A binder for this site, on a DUF7673 domain-containing protein from Comamonadaceae, faces a mixed chemical problem. The target's helices present aliphatic and aromatic side chains alongside arginines and other polar groups. Covering the greasy ones releases water, but burying a charge without a partner is costly.

The target sequence is: MTSITHRQASATDPLRALVQFFILATCQDHGGARVAARLLLGLYNGTRFPFDLNDLRGLDAENLQLALTLLQFDARPQMEVHQWLNQMYGRTDFGMRFEHMAHAWKLKGRCKKEHLDPVPRLRWDGDAEGSQA

The starting binder, a 78-residue minibinder, is: MSEEEREELFRIFLSPALEAARRRKAAGGGVDPSIIEKLERLKNAPGGVREALSNPALRREIFAALDYVIDHMLRRNR

Co-folded model of the target and the binder:
Amino acid sequence: MTSITHRQASATDPLRALVQFFILATCQDHGGARVAARLLLGLYNGTRFPFDLNDLRGLDAENLQLALTLLQFDARPQMEVHQWLNQMYGRTDFGMRFEHMAHAWKLKGRCKKEHLDPVPRLRWDGDAEGSQA
Amino acid sequence: MSEEEREELFRIFLSPALEAARRRKAAGGGVDPSIIEKLERLKNAPGGVREALSNPALRREIFAALDYVIDHMLRRNR
């Protein structure tokens, strides 16, 4: 019978990327660290912390590869990113540490009211540019 | 985030890695001896682990050591 202590962490690149990004996001304070924090929070709770895909442009090549690995890994998750960290390190408090990370970076999602105004309807009088015959 | 919180977070990642490497070595398993030396130096670094992470070359060595331990020691089962 197969042991219940499975090799869940045998996928080295995704979990390595997770640890590196979490350390970067919580222990450094430069632009790459901000992007790592935003990405991690998006994976943790994308509804509360939407991630701007344009932020990937600010990562160097090595960190971009790690980010893409994390995105692929979490697209079919067996557990949440904070649960992976809890399990790997034998802890229960990484969810709280993600919330503290969001607070430390002051990351909140909010729609601006002025973008809720109705937009003008596109007018279709016929194809003025393509009308030739 | 405070410096104490940042240092605590890294110790959370570092201590299990160092303990796993020490346990494997004591059991006669193969472990790159430089991994233990690097992690021990980081544990005892005068400027703390946060200062070590600010050096790009040392940061790469730290993450390489952590990757090695994660891949070969923390995920080991059976």

All structures and outcomes here are computational predictions, and none comes from an assay.

The binder initially lays its first, third and fourth helices against the target. Each step makes three edits together in the parent sequence, the best binder so far, so explanations involving any single edit are inferences.

## Step 1

What happens on changing glutamate 5 to aspartate, phenylalanine 10 to leucine and methionine 73 to phenylalanine? The modelled interaction gets much stronger, and this becomes the parent sequence.

None of the old side chains holds a steady contact. In a shifted pose, Phe73, on the fourth helix, nestles against target Leu15, Trp84, Gln87 and Met88, a largely nonpolar patch that plausibly suits a rigid ring. Binder Leu10 reaches target Cys27 and binder Val69 gains target Tyr89, while Asp5 makes no lasting contact.

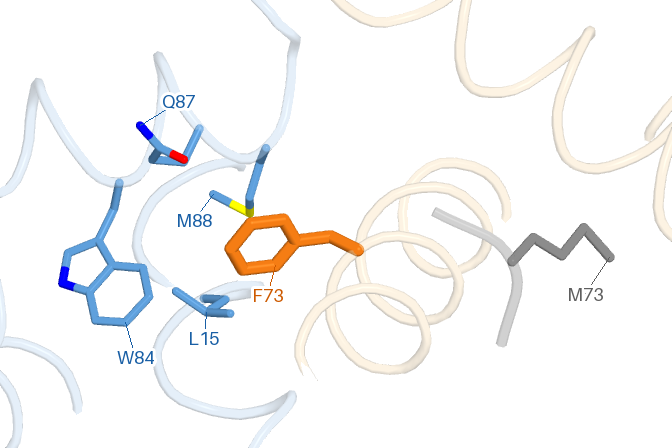
Methionine 73 to phenylalanine (old side chain gray, new orange), with target Leu15, Trp84, Gln87 and Met88 in blue. In every panel, a dashed line is a polar contact in that particular model; the discussion ignores those that don't recur across predictions.

## Step 2

How does the binder fare with isoleucine 12 to valine, proline 16 to glycine and serine 54 to glutamate? Its modelled interaction gets much weaker, so the parent sequence stays.

The variant cannot be placed reliably. In the parent sequence, first-helix Ile12 and Pro16 lie against target Arg91 and Tyr89 respectively, while Ser54 only grazes target Gln28. Trimming the first two may remove useful nonpolar surface.

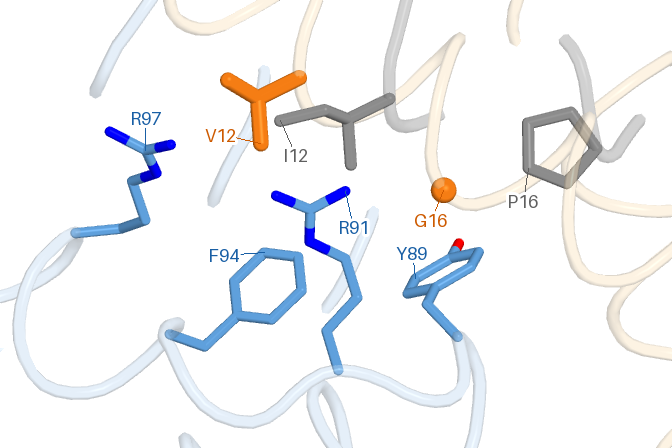
Isoleucine 12 to valine and proline 16 to glycine, with target Tyr89, Arg91, Phe94 and Arg97.

## Step 3

What follows from leucine 53 to histidine, serine 54 to aspartate and phenylalanine 63 to threonine? The modelled interaction weakens sharply, and the edits are dropped.

No dependable pose emerges. Binder Leu53 and Phe63 ordinarily share target Ile23, with Phe63 also covering target Gln20. More polar replacements are probably poor partners for isoleucine's hydrocarbon.

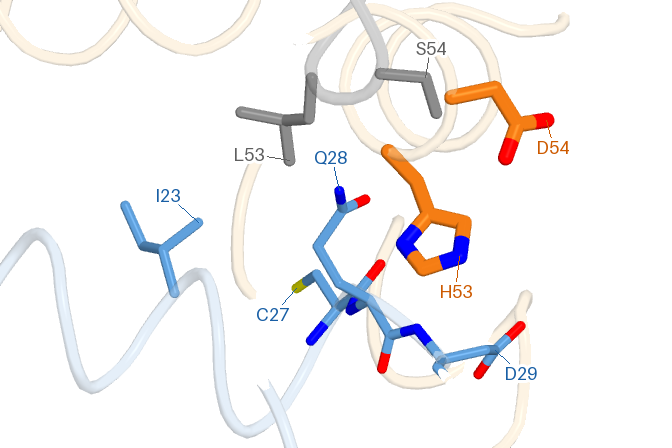
Leucine 53 to histidine and serine 54 to aspartate, with target Ile23, Cys27, Gln28 and Asp29.

## Step 4

What do arginine 59 to leucine, phenylalanine 63 to leucine and isoleucine 70 to tyrosine do? They make the modelled interaction far weaker and are discarded.

The pose is again uncertain. Binder Arg59 has no steady contact to lose, but Ile70 fits against target Thr12, Leu15 and Arg16, where tyrosine may be too bulky. Removing the ring at 63 could contribute too.

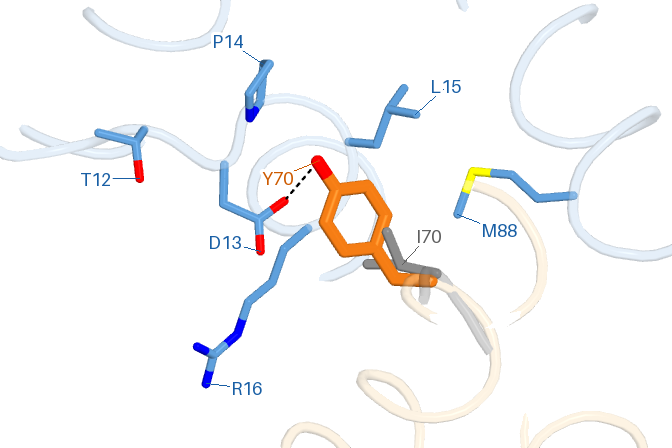
Isoleucine 70 to tyrosine, with target Thr12, Leu15, Arg16 and Met88.

## Step 5

Where do leucine 9 to phenylalanine, arginine 50 to isoleucine and aspartate 67 to threonine lead? The modelled interaction gets weaker, and the parent sequence stands.

Phe9 keeps leucine's partners, target Thr26 and Arg97, and adds target Phe22 and Cys27. Neutral Thr67, however, cannot keep aspartate's salt bridge to target Arg16, and Ile50 loses a faint touch on Cys27. Binder Arg6 also loses its bridge to target Asp29. The missing charge pairs may outweigh the added packing.

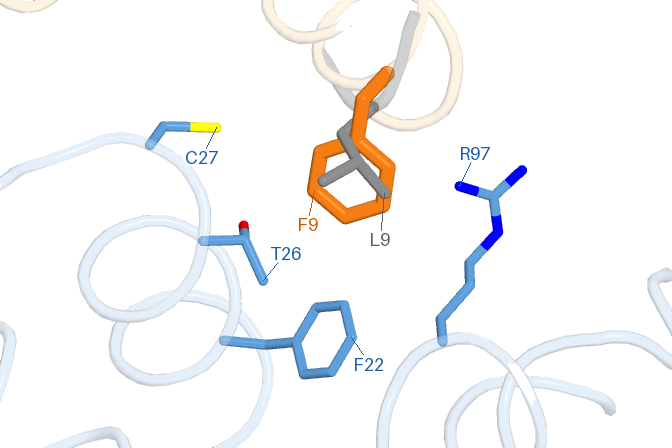
Leucine 9 to phenylalanine, with target Phe22, Thr26, Cys27 and Arg97.

## Step 6

What comes of methionine 1 to lysine, arginine 50 to lysine and phenylalanine 73 to tyrosine? The result is a weaker modelled interaction, and nothing is kept.

Lys50 gains a salt bridge to target Asp29, but Lys1 gives up methionine's contact with target Thr26. Tyr73 holds target Trp84, Gln87 and Met88 while losing Leu15, perhaps because its hydroxyl fits this greasy patch awkwardly.

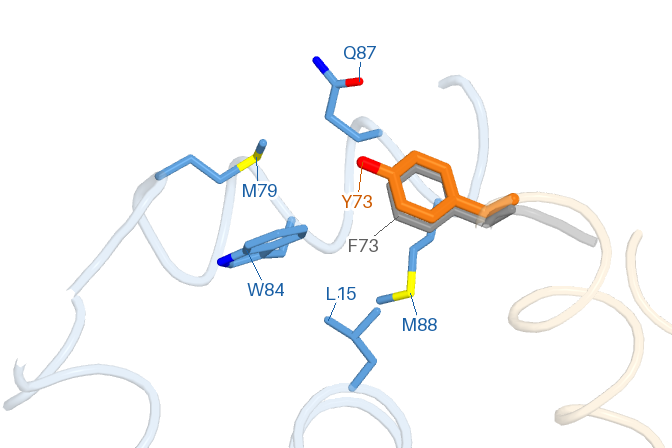
Phenylalanine 73 to tyrosine, with target Leu15, Trp84, Gln87 and Met88.

## Step 7

How about glutamate 8 to glutamine, arginine 50 to methionine and valine 69 to leucine? The modelled interaction gets far weaker, leaving the parent sequence in place.

No convincing arrangement is found. Binder Glu8 and Arg50 only brush target Arg97 and Cys27 beforehand, so those contacts explain little. Val69 rests on target Tyr89, where the longer leucine might crowd the ring.

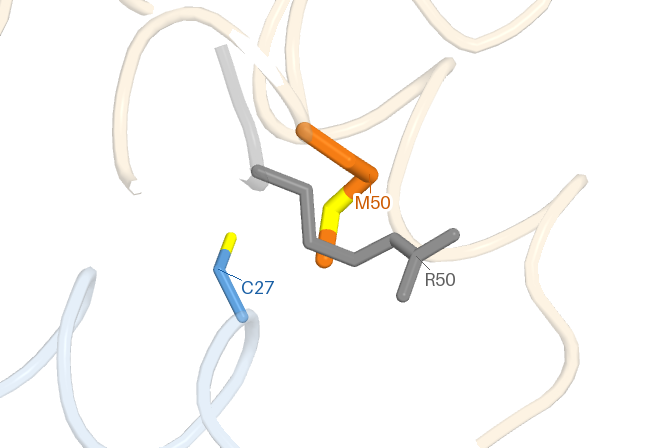
Arginine 50 to methionine, with target Cys27.

## Step 8

What is the effect of leucine 53 to tyrosine, leucine 66 to aspartate and phenylalanine 73 to leucine? The modelled interaction becomes much weaker, and the variant is set aside.

The binder shifts, and Leu73 holds none of the ring's former partners. Tyr53 still meets target Ile23, but Asp66 brings a charge close to target Val19 and Tyr89. An uncovered patch and an unpaired carboxylate are both plausible costs.

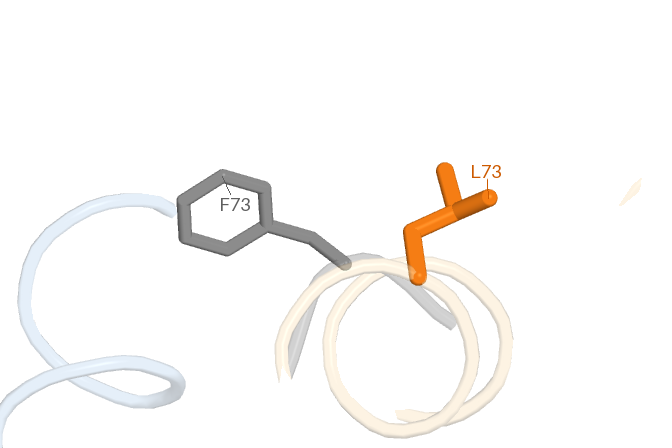
Phenylalanine 73 to leucine, with no target residue near enough to be drawn.

## Step 9

What results from methionine 1 to histidine, phenylalanine 13 to methionine and proline 16 to leucine? A much weaker modelled interaction results, so the edits go no further.

Phe13, on the first helix, spans target Val19, Phe22, Ile23, Tyr89 and Phe94. In the altered pose Met13 retains only Ile23, suggesting that a slender chain fills this aromatic-lined site poorly. His1 and Leu16 lose their predecessors' hold on target Thr26 and Tyr89.

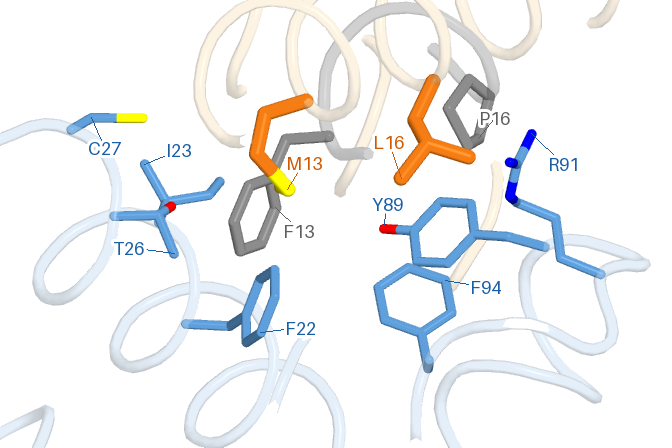
Phenylalanine 13 to methionine and proline 16 to leucine, with target Phe22, Ile23, Tyr89 and Phe94.

## Step 10

What happens with arginine 6 to leucine, isoleucine 12 to tyrosine and valine 69 to leucine? The modelled interaction weakens greatly, and the parent sequence remains.

There is no trustworthy pose to inspect. Leucine cannot replace binder Arg6's salt bridge to target Asp29, and the larger residues at 12 and 69 may fit badly against target Arg91 and Tyr89.

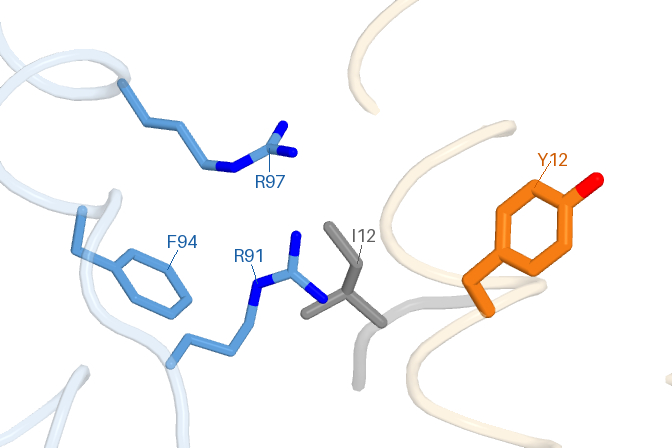
Isoleucine 12 to tyrosine, with target Arg91, Phe94 and Arg97.

## Step 11

What follows from serine 15 to alanine, glycine 29 to glutamate and arginine 59 to alanine? The modelled interaction gets stronger, and all three edits pass into a new parent sequence.

None of these positions steadily touches the target before or after. Elsewhere, binder Phe63 gains a backbone hydrogen bond with target Arg16, binder Asp71 hydrogen-bonds to target Thr12, and binder Leu66 settles on target Val19, though binder Leu53 leaves target Ile23. The benefit is presumably indirect, perhaps through the binder's helix stability or overall charge.

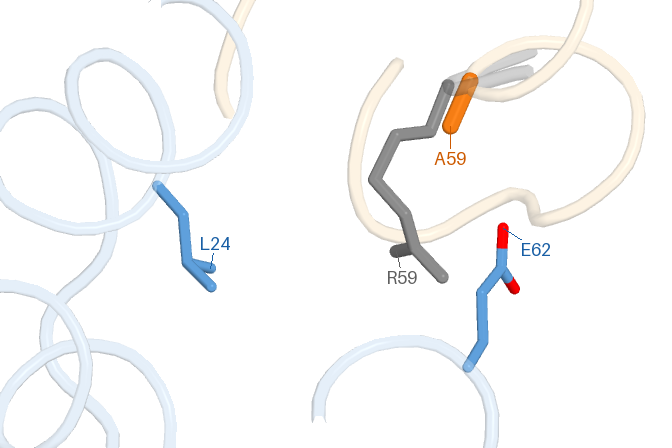
Arginine 59 to alanine, with target Leu24 and Glu62.

## Step 12

How does the binder respond to phenylalanine 63 to glutamine, aspartate 67 to glutamate and valine 69 to serine? Its modelled interaction gets much weaker, and the edits are abandoned.

The pose moves. Gln63 merely skims target Gln20 and loses Ile23, while Ser69 lets go of target Tyr89. Glu67 keeps its charge but not the salt bridge to target Arg16, which passes to binder Asp71. Stripping nonpolar surface from the fourth helix probably unseats it.

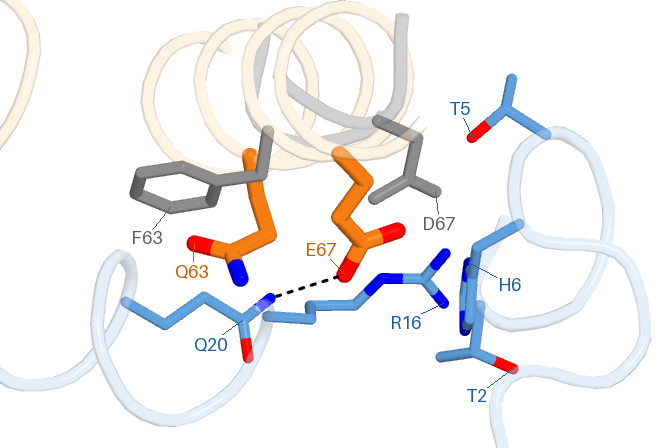
Aspartate 67 to glutamate and phenylalanine 63 to glutamine, with target Arg16 and Gln20.

## Step 13

What do phenylalanine 13 to leucine, arginine 50 to isoleucine and phenylalanine 63 to leucine bring? They weaken the modelled interaction and are not retained.

Leu63 preserves the ring's contacts. Leu13 keeps most of its site and adds a backbone hydrogen bond with target Tyr89, but misses target Val19. Ile50 forfeits the salt bridge that Arg50 now makes with target Asp29, and binder Glu8 loses its bridge to target Arg97. Both looser filling and lost charge pairing could matter.

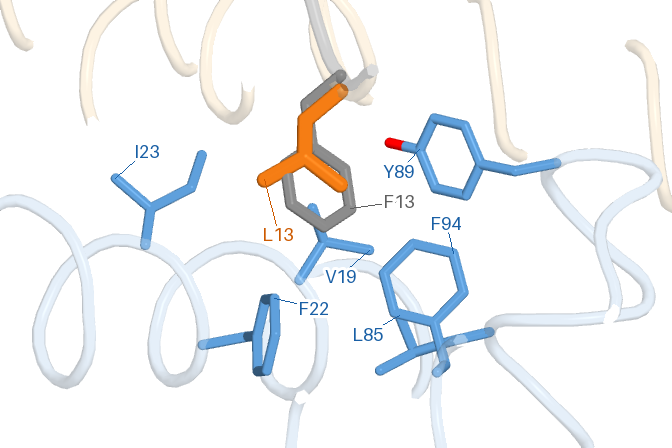
Phenylalanine 13 to leucine, with target Val19, Phe22, Ile23, Tyr89 and Phe94.

## Step 14

Where do leucine 9 to tyrosine, arginine 50 to glutamate and valine 69 to isoleucine leave the design? Its modelled interaction is far weaker, so the parent sequence is unchanged.

Tyr9 adds packing on target Phe22 and a hydrogen bond to target His100, and Ile69 still meets target Tyr89. But Glu50 replaces the partner of target Asp29 with a like charge, which may repel it. Binder Phe63 also slips off target Arg16 and Ile23.

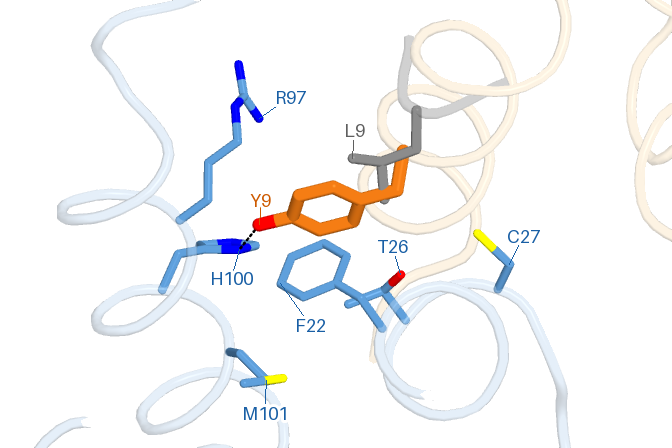
Leucine 9 to tyrosine, with target Phe22, Thr26, Arg97 and His100.

## Step 15

What comes of leucine 66 to asparagine, valine 69 to threonine and isoleucine 70 to valine? The modelled interaction gets much weaker, and none is carried forward.

Asn66 stays on target Val19 and hydrogen-bonds to target Tyr89, which Thr69 still touches. Val70 trades target Thr12 for Val19 and Met88. As the pose shifts, binder Asp67 loses its bridge to target Arg16 and binder Pro16 leaves Tyr89. New hydrogen bonds apparently do not repay these losses and the burial of polar groups.

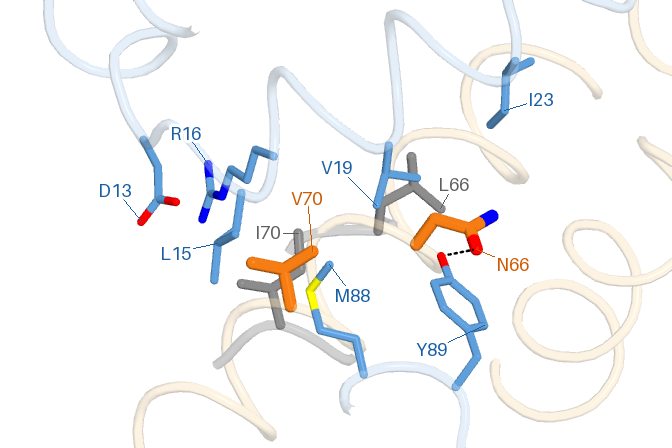
Isoleucine 70 to valine and leucine 66 to asparagine, with target Leu15, Arg16, Val19, Met88 and Tyr89.

## Step 16

What is the effect of arginine 6 to glycine, valine 49 to alanine and phenylalanine 73 to tryptophan? The modelled interaction weakens steeply, and the parent sequence stays.

The contacts hardly explain this. Trp73 keeps phenylalanine's partners and adds a hydrogen bond to the backbone of target Gln87, while contacts at 6 and 49 remain faint or absent. Binder Asp71 does lose target Thr12, and glycine may destabilize the first helix.

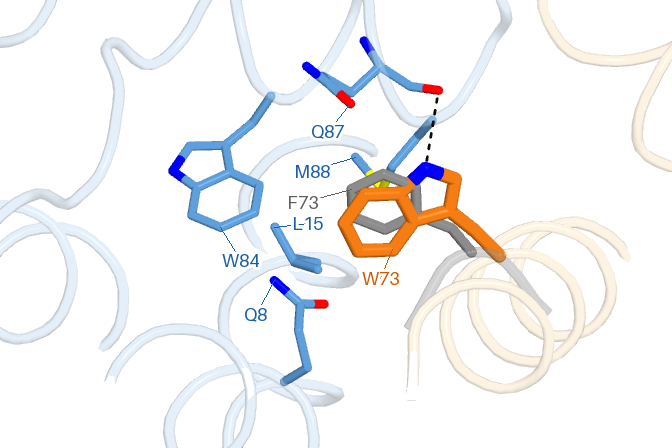
Phenylalanine 73 to tryptophan, with target Leu15, Trp84, Gln87 and Met88.

## Step 17

How about phenylalanine 13 to aspartate, isoleucine 70 to proline and phenylalanine 73 to leucine? The modelled interaction gets far weaker, and the edits are discarded.

No reliable complex is predicted. Asp13 would bring a charge among the target's aromatic rings, Pro70 probably distorts the fourth helix where it meets target Leu15 and Arg16, and Leu73 offers target Trp84 less surface.

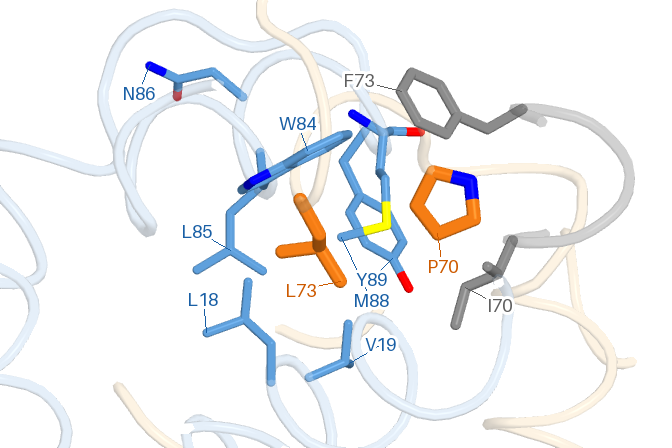
Phenylalanine 73 to leucine and isoleucine 70 to proline, with target Val19, Trp84, Met88 and Tyr89.

## Step 18

What happens with isoleucine 12 to leucine, arginine 50 to tyrosine and leucine 53 to alanine? The modelled interaction is much weaker, and the parent sequence stands.

Leu12 extends from target Arg91 to Phe94 and Arg97, but Tyr50 loses the bridge to target Asp29. Ala53 exchanges packing on target Gln28 for a backbone hydrogen bond, and binder Asp71 loses target Thr12. These losses may outweigh the broader contact at 12.

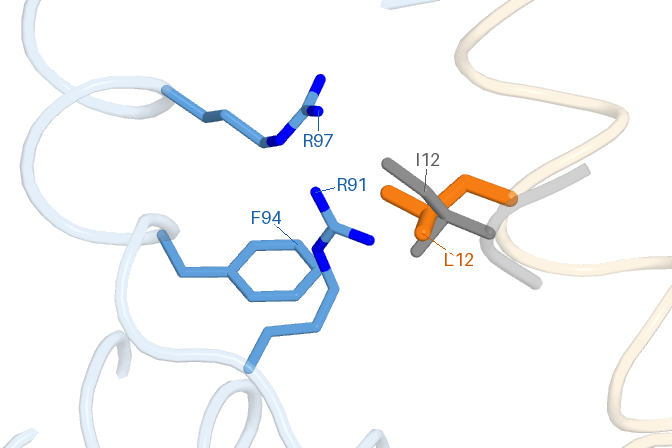
Isoleucine 12 to leucine, with target Arg91, Phe94 and Arg97.

## What this target wants

The best design combines the edits of steps 1 and 11, and its modelled interaction is much stronger than the starting binder's, with a confidently predicted interface.

Its sequence is: MSEEDREELLRIFLAPALEAARRRKAAGEGVDPSIIEKLERLKNAPGGVREALSNPALAREIFAALDYVIDHFLRRNR

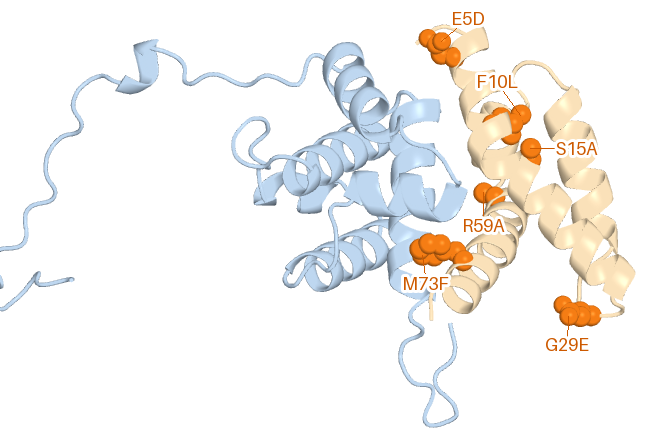
The final complex, with the target pale blue, the binder pale orange and side chains that differ from the start as orange spheres.

The predictions favor two phenylalanine anchors on the binder: Phe13 among target Val19, Phe22, Ile23, Tyr89 and Phe94, and Phe73 against target Leu15, Trp84, Gln87 and Met88. Around them they favor nonpolar side chains of the present sizes: binder Leu9 on target Thr26, Ile12 on target Arg91, Pro16 and Val69 on target Tyr89, Phe63 on target Ile23, Leu66 on target Val19 and Ile70 on target Leu15.

The favored polar pairings are binder Asp67 with target Arg16, binder Glu8 with target Arg97, binder Arg50 with target Asp29, and binder Asp71 with target Thr12. Positions away from the interface also appear worth varying.

The predictions disfavor polar or charged replacements in the nonpolar center, broken salt bridges, and new glycines or prolines within contacting helices, although no edit is tested alone. An extra hydrogen bond or a larger ring does not in itself signal stronger predicted binding.